Design review of a minibinder against a Legionellales phosphatase

The target was a phosphatase from an unclassified member of the Legionellales, possibly a single domain of the protein. Its site was a mostly helical surface with a nonpolar stretch bordered by polar and charged side chains.

Target sequence: MRWYFALLGFFATALCADTIDNYVNISNHITTMEMKADRDSQTWARSARNVLAITNESIAETLLETNRIAANAGHPLFCMPQKLTLDASTIRNLLDKALKANPELQSSKDRPTISEIATLAVIEAFPCQKTARYNALKGFDNTSTMQHKEG

The binder had 94 residues, arranged mainly in two helices.

Starting sequence: MSDDEAARRREQLIRELIKILDALQQVIWQFFEFMQAFQARADDDGDDDDDDDRGIDEFFDALINLFRPDRRSAIRAGLSPLEKAEQRAARRRR

Predicted structure:
Amino acid sequence: MRWYFALLGFFATALCADTIDNYVNISNHITTMEMKADRDSQTWARSARNVLAITNESIAETLLETNRIAANAGHPLFCMPQKLTLDASTIRNLLDKALKANPELQSSKDRPTISEIATLAVIEAFPCQKTARYNALKGFDNTSTMQHKEG
Amino acid sequence: MSDDEAARRREQLIRELIKILDALQQVIWQFFEFMQAFQARADDDGDDDDDDDRGIDEFFDALINLFRPDRRSAIRAGLSPLEKAEQRAARRRR
Repeated sequence: MRWYFALLGFFATALCADTIDNYVNISNHITTMEMKADRDSQTWARSARNVLAITNESIAETLLETNRIAANAGHPLFCMPQKLTLDASTIRNLLDKALKANPELQSSKDRPTISEIATLAVIEAFPCQKTARYNALKGFDNTSTMQHKEG
Repeated sequence: MSDDEAARRREQLIRELIKILDALQQVIWQFFEFMQAFQARADDDGDDDDDDDRGIDEFFDALINLFRPDRRSAIRAGLSPLEKAEQRAARRRR
């Protein structure tokens, strides 16, 4: 039992990994490693697919549960259309889109984590209210979103 | 509650959520790196490679199933409802 407590405390204090690099490097290498015939490359590719699946599943389930709690308090973070559910493939598609549209995220000094990108992408993709400023900011709506500094 | 106060609370919740997700991702990635280092040592030993690979794959499958409803994962991943009904019918024949 004491070994498990030490490991949990160590993980909690030592974690500073750059999750964008981990996600992008693994995603880029899966196809290459799957094409190699050797056992180590096939094992790596299978493990890498599992890590990406767990990453995307855990993000989706955590966002859904947190949003359920927030919605019960009357303030949902995002609103899924009735016909759609948030799942790992939706998280993957949103992450891929965000990283392709914002390549500077991979080189920035203070870059966000993969969790931050996915969370913000879900909130942006599934807003709970129409743009209430539509009439006042019609010409700026797309521009304001791109510039980040609408106040 | 004012609109400004609601926006601040929403932003705080989003920040705390991101911190929780970051911690979870760090655990997942650290475990992945640990398992890769373990597999590299098993390859040096030679004959135990297959058993090490199967144990790691079974562990990842179990971990994924923790994030899915049990009945949905079983039905979607391995058996269709029709296959389950046929297996039950075969068992009924005893």

All structures and outcomes here were computed by predicting and comparing complexes, and none was measured.

1. Glutamate went in place of binder Asp53, which had hydrogen-bonded to target Thr43. According to the prediction, the binder was no better or worse at holding the target. In a shifted pose, the longer side chain traded that bond for a salt bridge with target Arg39. The starting design remained the running best.

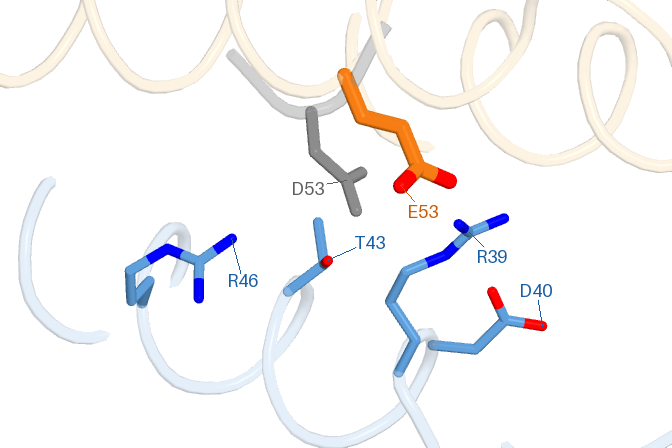
Glutamate (orange) in place of binder Asp53 (gray), with target Arg39, Asp40, Thr43 and Arg46 in blue. Each close-up shows one of several predicted models, with close polar atoms joined by dashes; the text counts only contacts that most of the models share.

2. Isoleucine went in place of binder Gln25, which had hydrogen-bonded to target Thr55 and Ser58 and rested against Thr55 and Ile59. As modelled, this strengthened binding, and the design became the running best. The pose shifted, and isoleucine lay against Thr55 and Ile59 without the hydrogen bonds, suggesting that this patch suited a nonpolar side chain.

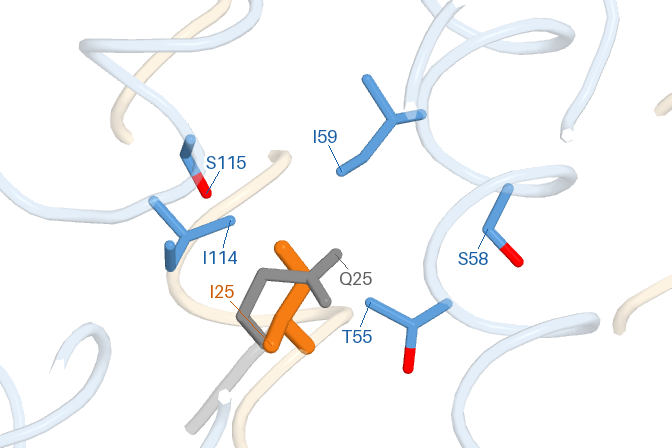
Isoleucine in place of binder Gln25, with target Thr55, Ser58 and Ile59.

3. The binder received glutamate in place of both Leu13 and Asp50, and isoleucine in place of Leu79. Only Leu13 had held steady contacts, with target Thr66 and Leu77. The computed result was a probable wash, and the changes were dropped. Glu13 hydrogen-bonded to target His75, perhaps offsetting the lost packing, while the other positions stayed unengaged.

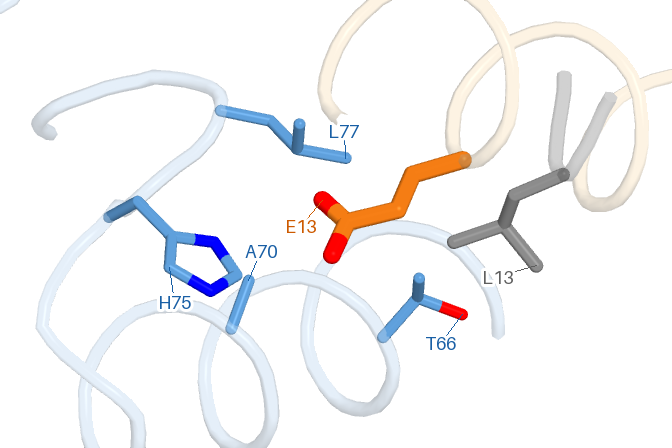
Glutamate in place of binder Leu13, with target Thr66, His75 and Leu77.

4. Glutamate went in place of binder Asp57, which had no lasting target contact in the running best. The binder was predicted to hold the target about as well, and aspartate stayed. The extra reach found no steady partner.

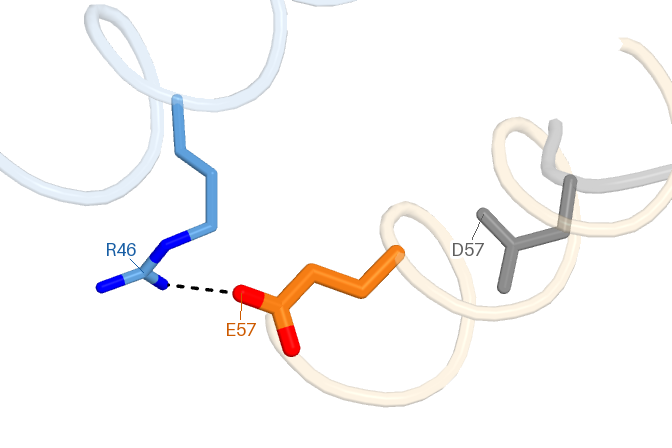
Glutamate in place of binder Asp57, with target Arg46 and the old binder overlaid on the new pose.

5. Glutamate alone went in place of binder Asp50, a loop residue then lacking a steady partner. This left modelled binding as it was and was not kept. Glu50 formed a salt bridge with target Arg39, but such a pair may be worth little on a flexible loop.

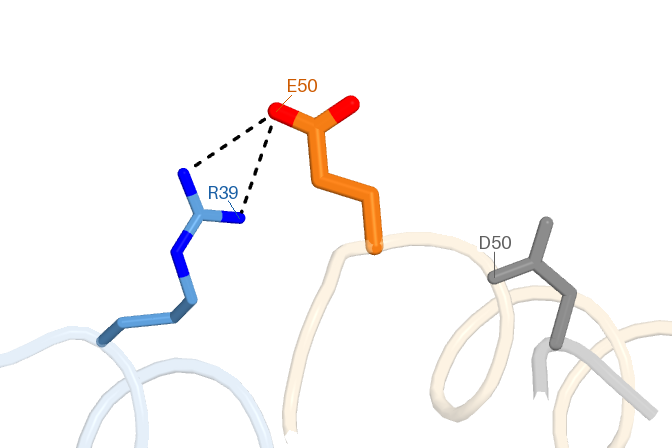
Glutamate in place of binder Asp50, with target Arg39 and the old binder overlaid on the new pose.

6. Glutamine went in place of binder Leu79 and Leu82, neither of which had consistently touched the target. The prediction indicated a probable draw, so the running best stood. The glutamines did not engage the target either.

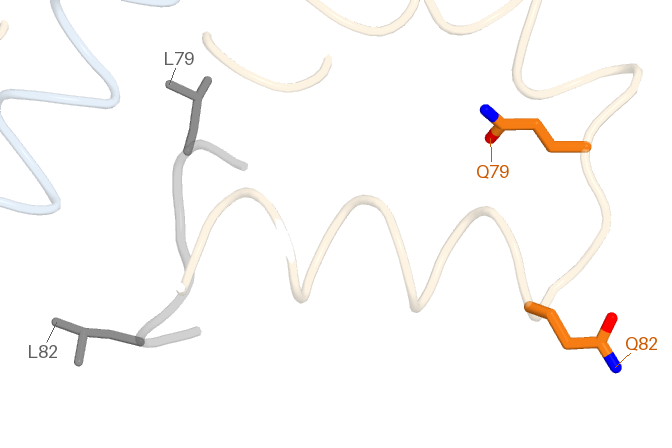
Glutamines in place of binder Leu79 and Leu82, with the old binder overlaid on the new pose.

7. Histidine went in place of binder Gln26, which had leaned on target Leu15. By the prediction, the hold was neither better nor worse, and glutamine stayed. The ring met the same leucine, apparently an equivalent contact.

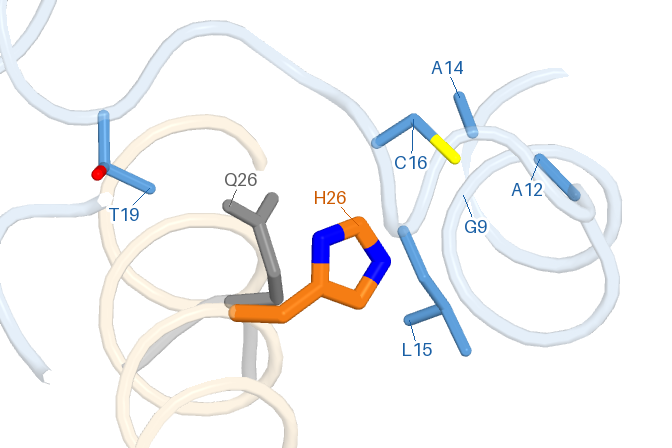
Histidine in place of binder Gln26, with target Leu15, Cys16 and Thr19.

8. Glutamate went in place of binder Arg68, which had no stable target partner in the running best. The charge reversal left computed binding much the same and was not adopted. Glu68 also lacked a partner, and contacts gained elsewhere in the shifted pose brought no evident benefit.

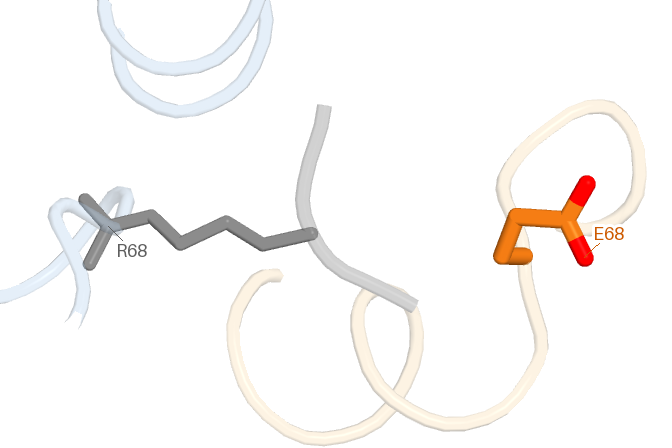
Glutamate in place of binder Arg68, with the old binder overlaid on the new pose.

9. The binder received isoleucine in place of both Ala6 and Leu79, and phenylalanine in place of Asp70. Ala6 had grazed target His75, while the others had no steady contact. The prediction was a probable improvement, and all three changes entered the running best. In a shifted pose, Ile6 packed against target His75 and Ile79 against Glu65 and Ile69, while Phe70 stayed unengaged. Added nonpolar contact on both helices may have helped, but no single change could be credited, and Ile79 had found no partner in design 3.

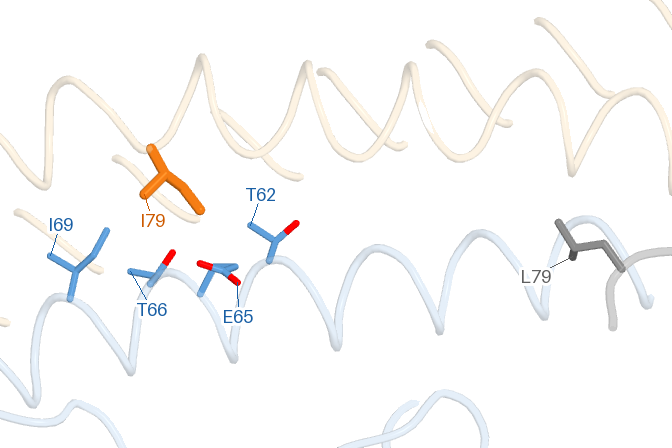
Isoleucine in place of binder Leu79, with target Glu65 and Ile69 and the old binder overlaid on the new pose.

10. Alanine went in place of binder Leu17, which had sat against target Thr62, Leu63 and Thr66. According to the prediction, the binder held the target better, and this became the running best. Ala17 retained only Thr66, but binder Ile20 reached target Thr62, and binder Trp29 regained target Ile26 and Val51. The smaller side chain may have let the first helix seat more comfortably.

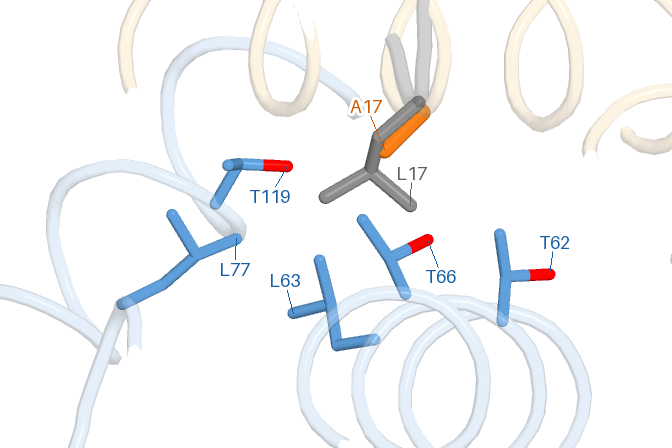
Alanine in place of binder Leu17, with target Thr62, Leu63 and Thr66.

11. The binder received leucine in place of Met1, aspartate in place of Ile18 and alanine in place of Leu21. On the target, Met1 had brushed His75, Ile18 had met Ser115, Glu116 and Thr119, and Leu21 had met Ile59, Thr62 and Ser115. Modelled binding stayed about level, and the set was dropped. Leu1 had no steady contact, Asp18 sat against the like-charged Glu116, and Ala21 kept only Thr62. The contacts did not explain why this was tolerated.

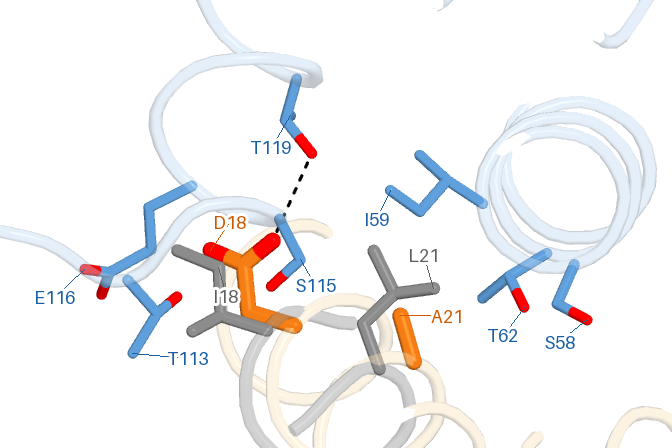
Aspartate and alanine in place of binder Ile18 and Leu21, with target Ile59, Thr62, Ser115, Glu116 and Thr119.

12. Histidine went in place of binder Arg71, which had formed salt bridges from the second helix to target Glu57 and Glu61 and hydrogen-bonded to Ser58. The computed result was a large impairment, so arginine stayed. Histidine only skimmed target Ile54, Ser58 and Glu61, probably because it was too short and too weakly charged for this acidic patch.

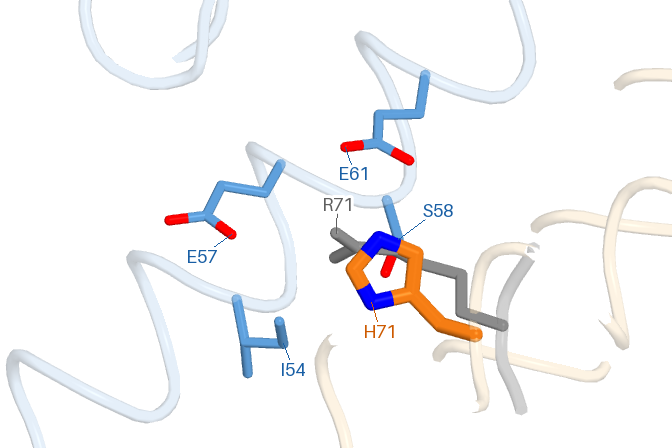
Histidine in place of binder Arg71, with target Ile54, Glu57, Ser58 and Glu61.

13. Leucine went in place of binder Arg9, and methionine in place of Trp29. Arg9 had lightly touched target His75, and Trp29 had covered target Asn22, Tyr23, Ile26 and Val51. The pair was predicted to improve the binder's hold and joined the running best. Leu9 grazed target Ala73, Met29 kept Ile26 and Val51, and binder Phe60 also reached Val51. Flexible methionine may have fitted this nonpolar patch better than the bulky ring, though neither change was tested alone.

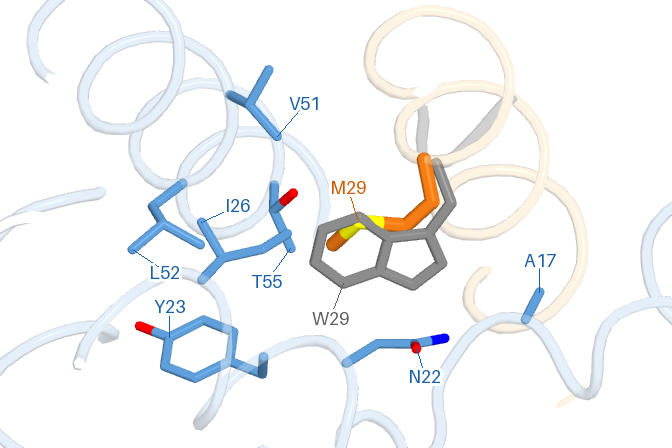
Methionine in place of binder Trp29, with target Asn22, Tyr23, Ile26 and Val51.

14. Glutamate again went in place of binder Asp50, which now just reached target Arg39. Predicted binding was essentially unchanged, and aspartate stayed. As in design 5, a salt bridge to Arg39 formed without apparent benefit.

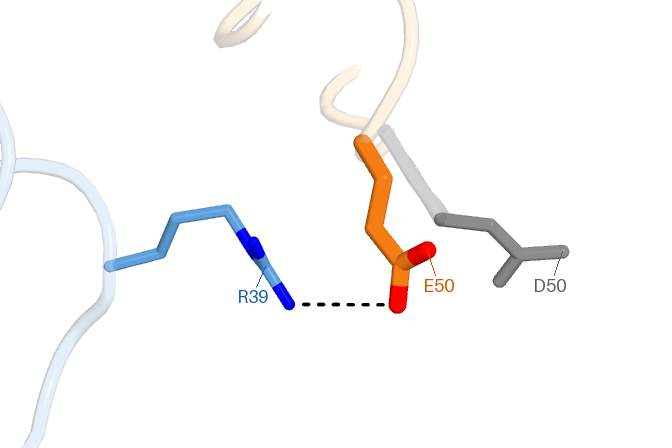
Glutamate in place of binder Asp50, with target Arg39.

15. Leucine went in place of binder Arg10, which had lain against Leu77 in a target loop. The prediction pointed to a severe impairment, and the change was rejected. Leu10 met target Ala70 and His75 instead, the pose shifted, and binder Leu13, Ile14 and Ile18 lost target Ala70, Ile123 and Ser115, respectively. Arginine's long side chain may have helped keep the first helix aligned.

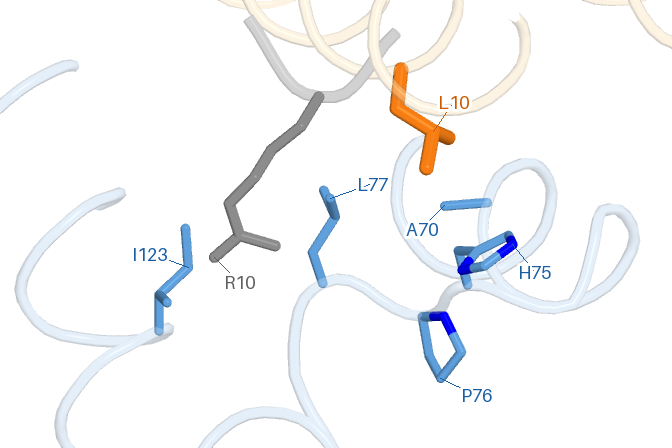
Leucine in place of binder Arg10, with target Ala70, His75, Leu77 and Ile123.

16. Glutamate went in place of binder Gln26, which had brushed target Cys16, and Gln36, which had rested on target Trp44. The binder was expected to hold no better or worse, so both glutamines stayed. Glu26 touched target Leu15, and Glu36 added a hydrogen bond to Trp44. The cost of taking water from the new charges may have cancelled these gains.

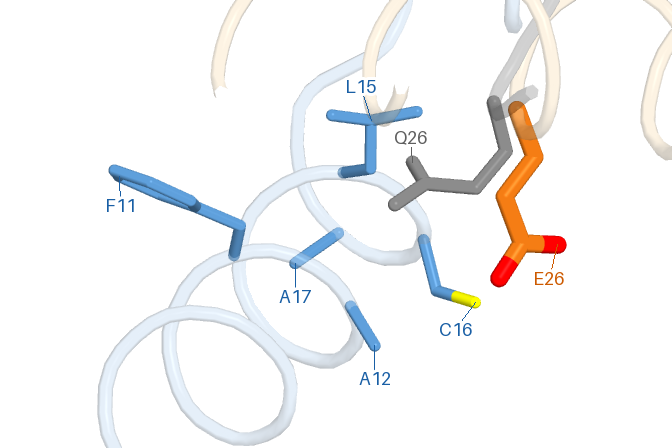
Glutamate in place of binder Gln26, with target Phe11, Leu15 and Cys16.

17. Phenylalanine went in place of binder Asp51, a loop residue without a regular target contact. This left modelled binding where it was and was not retained. The ring likewise found no steady partner.

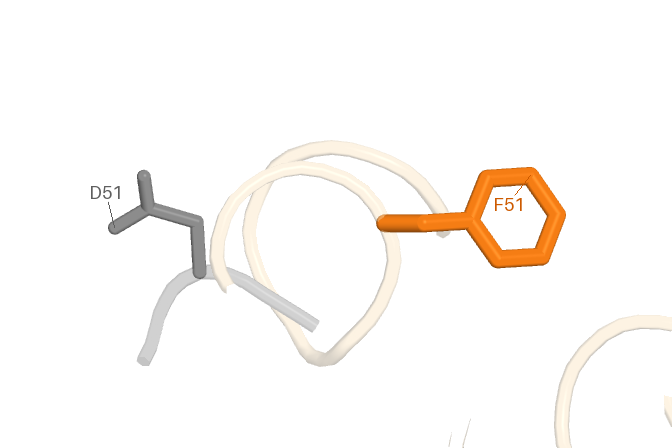
Phenylalanine in place of binder Asp51, with the old binder overlaid on the new pose.

18. Tyrosine went in place of binder Arg72, which had formed a salt bridge with target Glu61. The predicted outcome was a major impairment, and arginine stayed. Tyrosine made only glancing contact with target Glu65, and binder Asp53 lost its bridge to target Arg39. Losing positive charge beside the acidic patch was the likely cause.

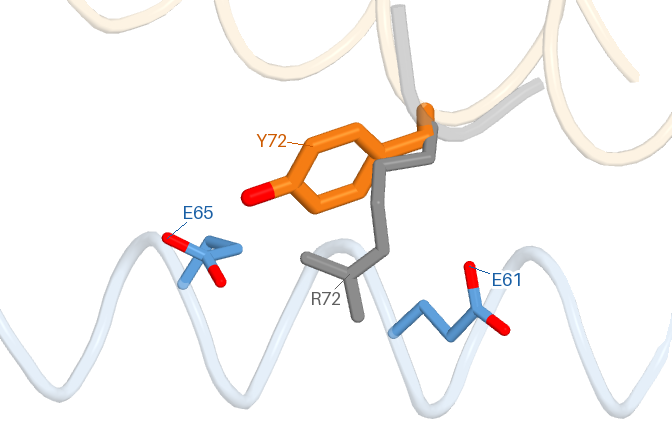
Tyrosine in place of binder Arg72, with target Glu61 and Glu65.

The best overall was design 13, which had a confidently modelled interface and was predicted to bind far better than the start. It carried the new residues Ile6, Leu9, Ala17, Ile25, Met29, Phe70 and Ile79.

Final sequence: MSDDEIARLREQLIREAIKILDALIQVIMQFFEFMQAFQARADDDGDDDDDDDRGIDEFFDALINLFRPFRRSAIRAGISPLEKAEQRAARRRR

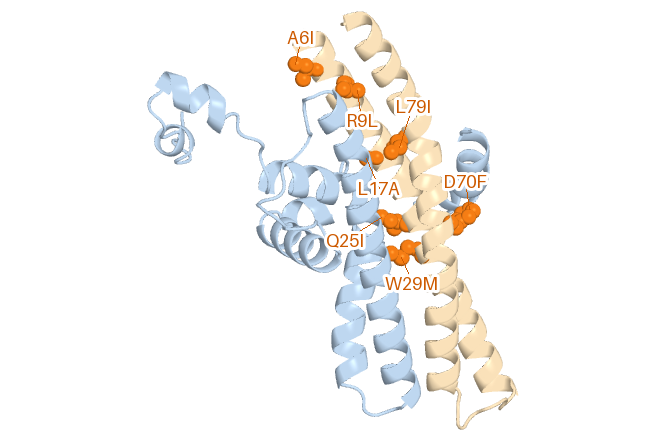
The final complex, with the target pale blue, the binder pale orange and side chains that differ from the start as orange spheres.

The predictions favored a nonpolar face on the binder's first helix, where fit seemed to matter more than bulk. The clearest evidence was for Ile25 against target Thr55 and Ile59, and for the small Ala17 against target Thr66. Binder Ile6, Met29 and, on the second helix, Ile79 also supplied nonpolar contacts, but were supported only as parts of combined changes.

The predictions also favored long, positive side chains at binder positions 71 and 72, facing the patch formed by target Glu57 and Glu61, and arginine at binder position 10 beside target Leu77. They argued most strongly against replacing these arginines, since each substitution tried was far worse. They gave little reason to pursue salt bridges to target Arg39 or to add an aromatic ring to the binder's connecting loop.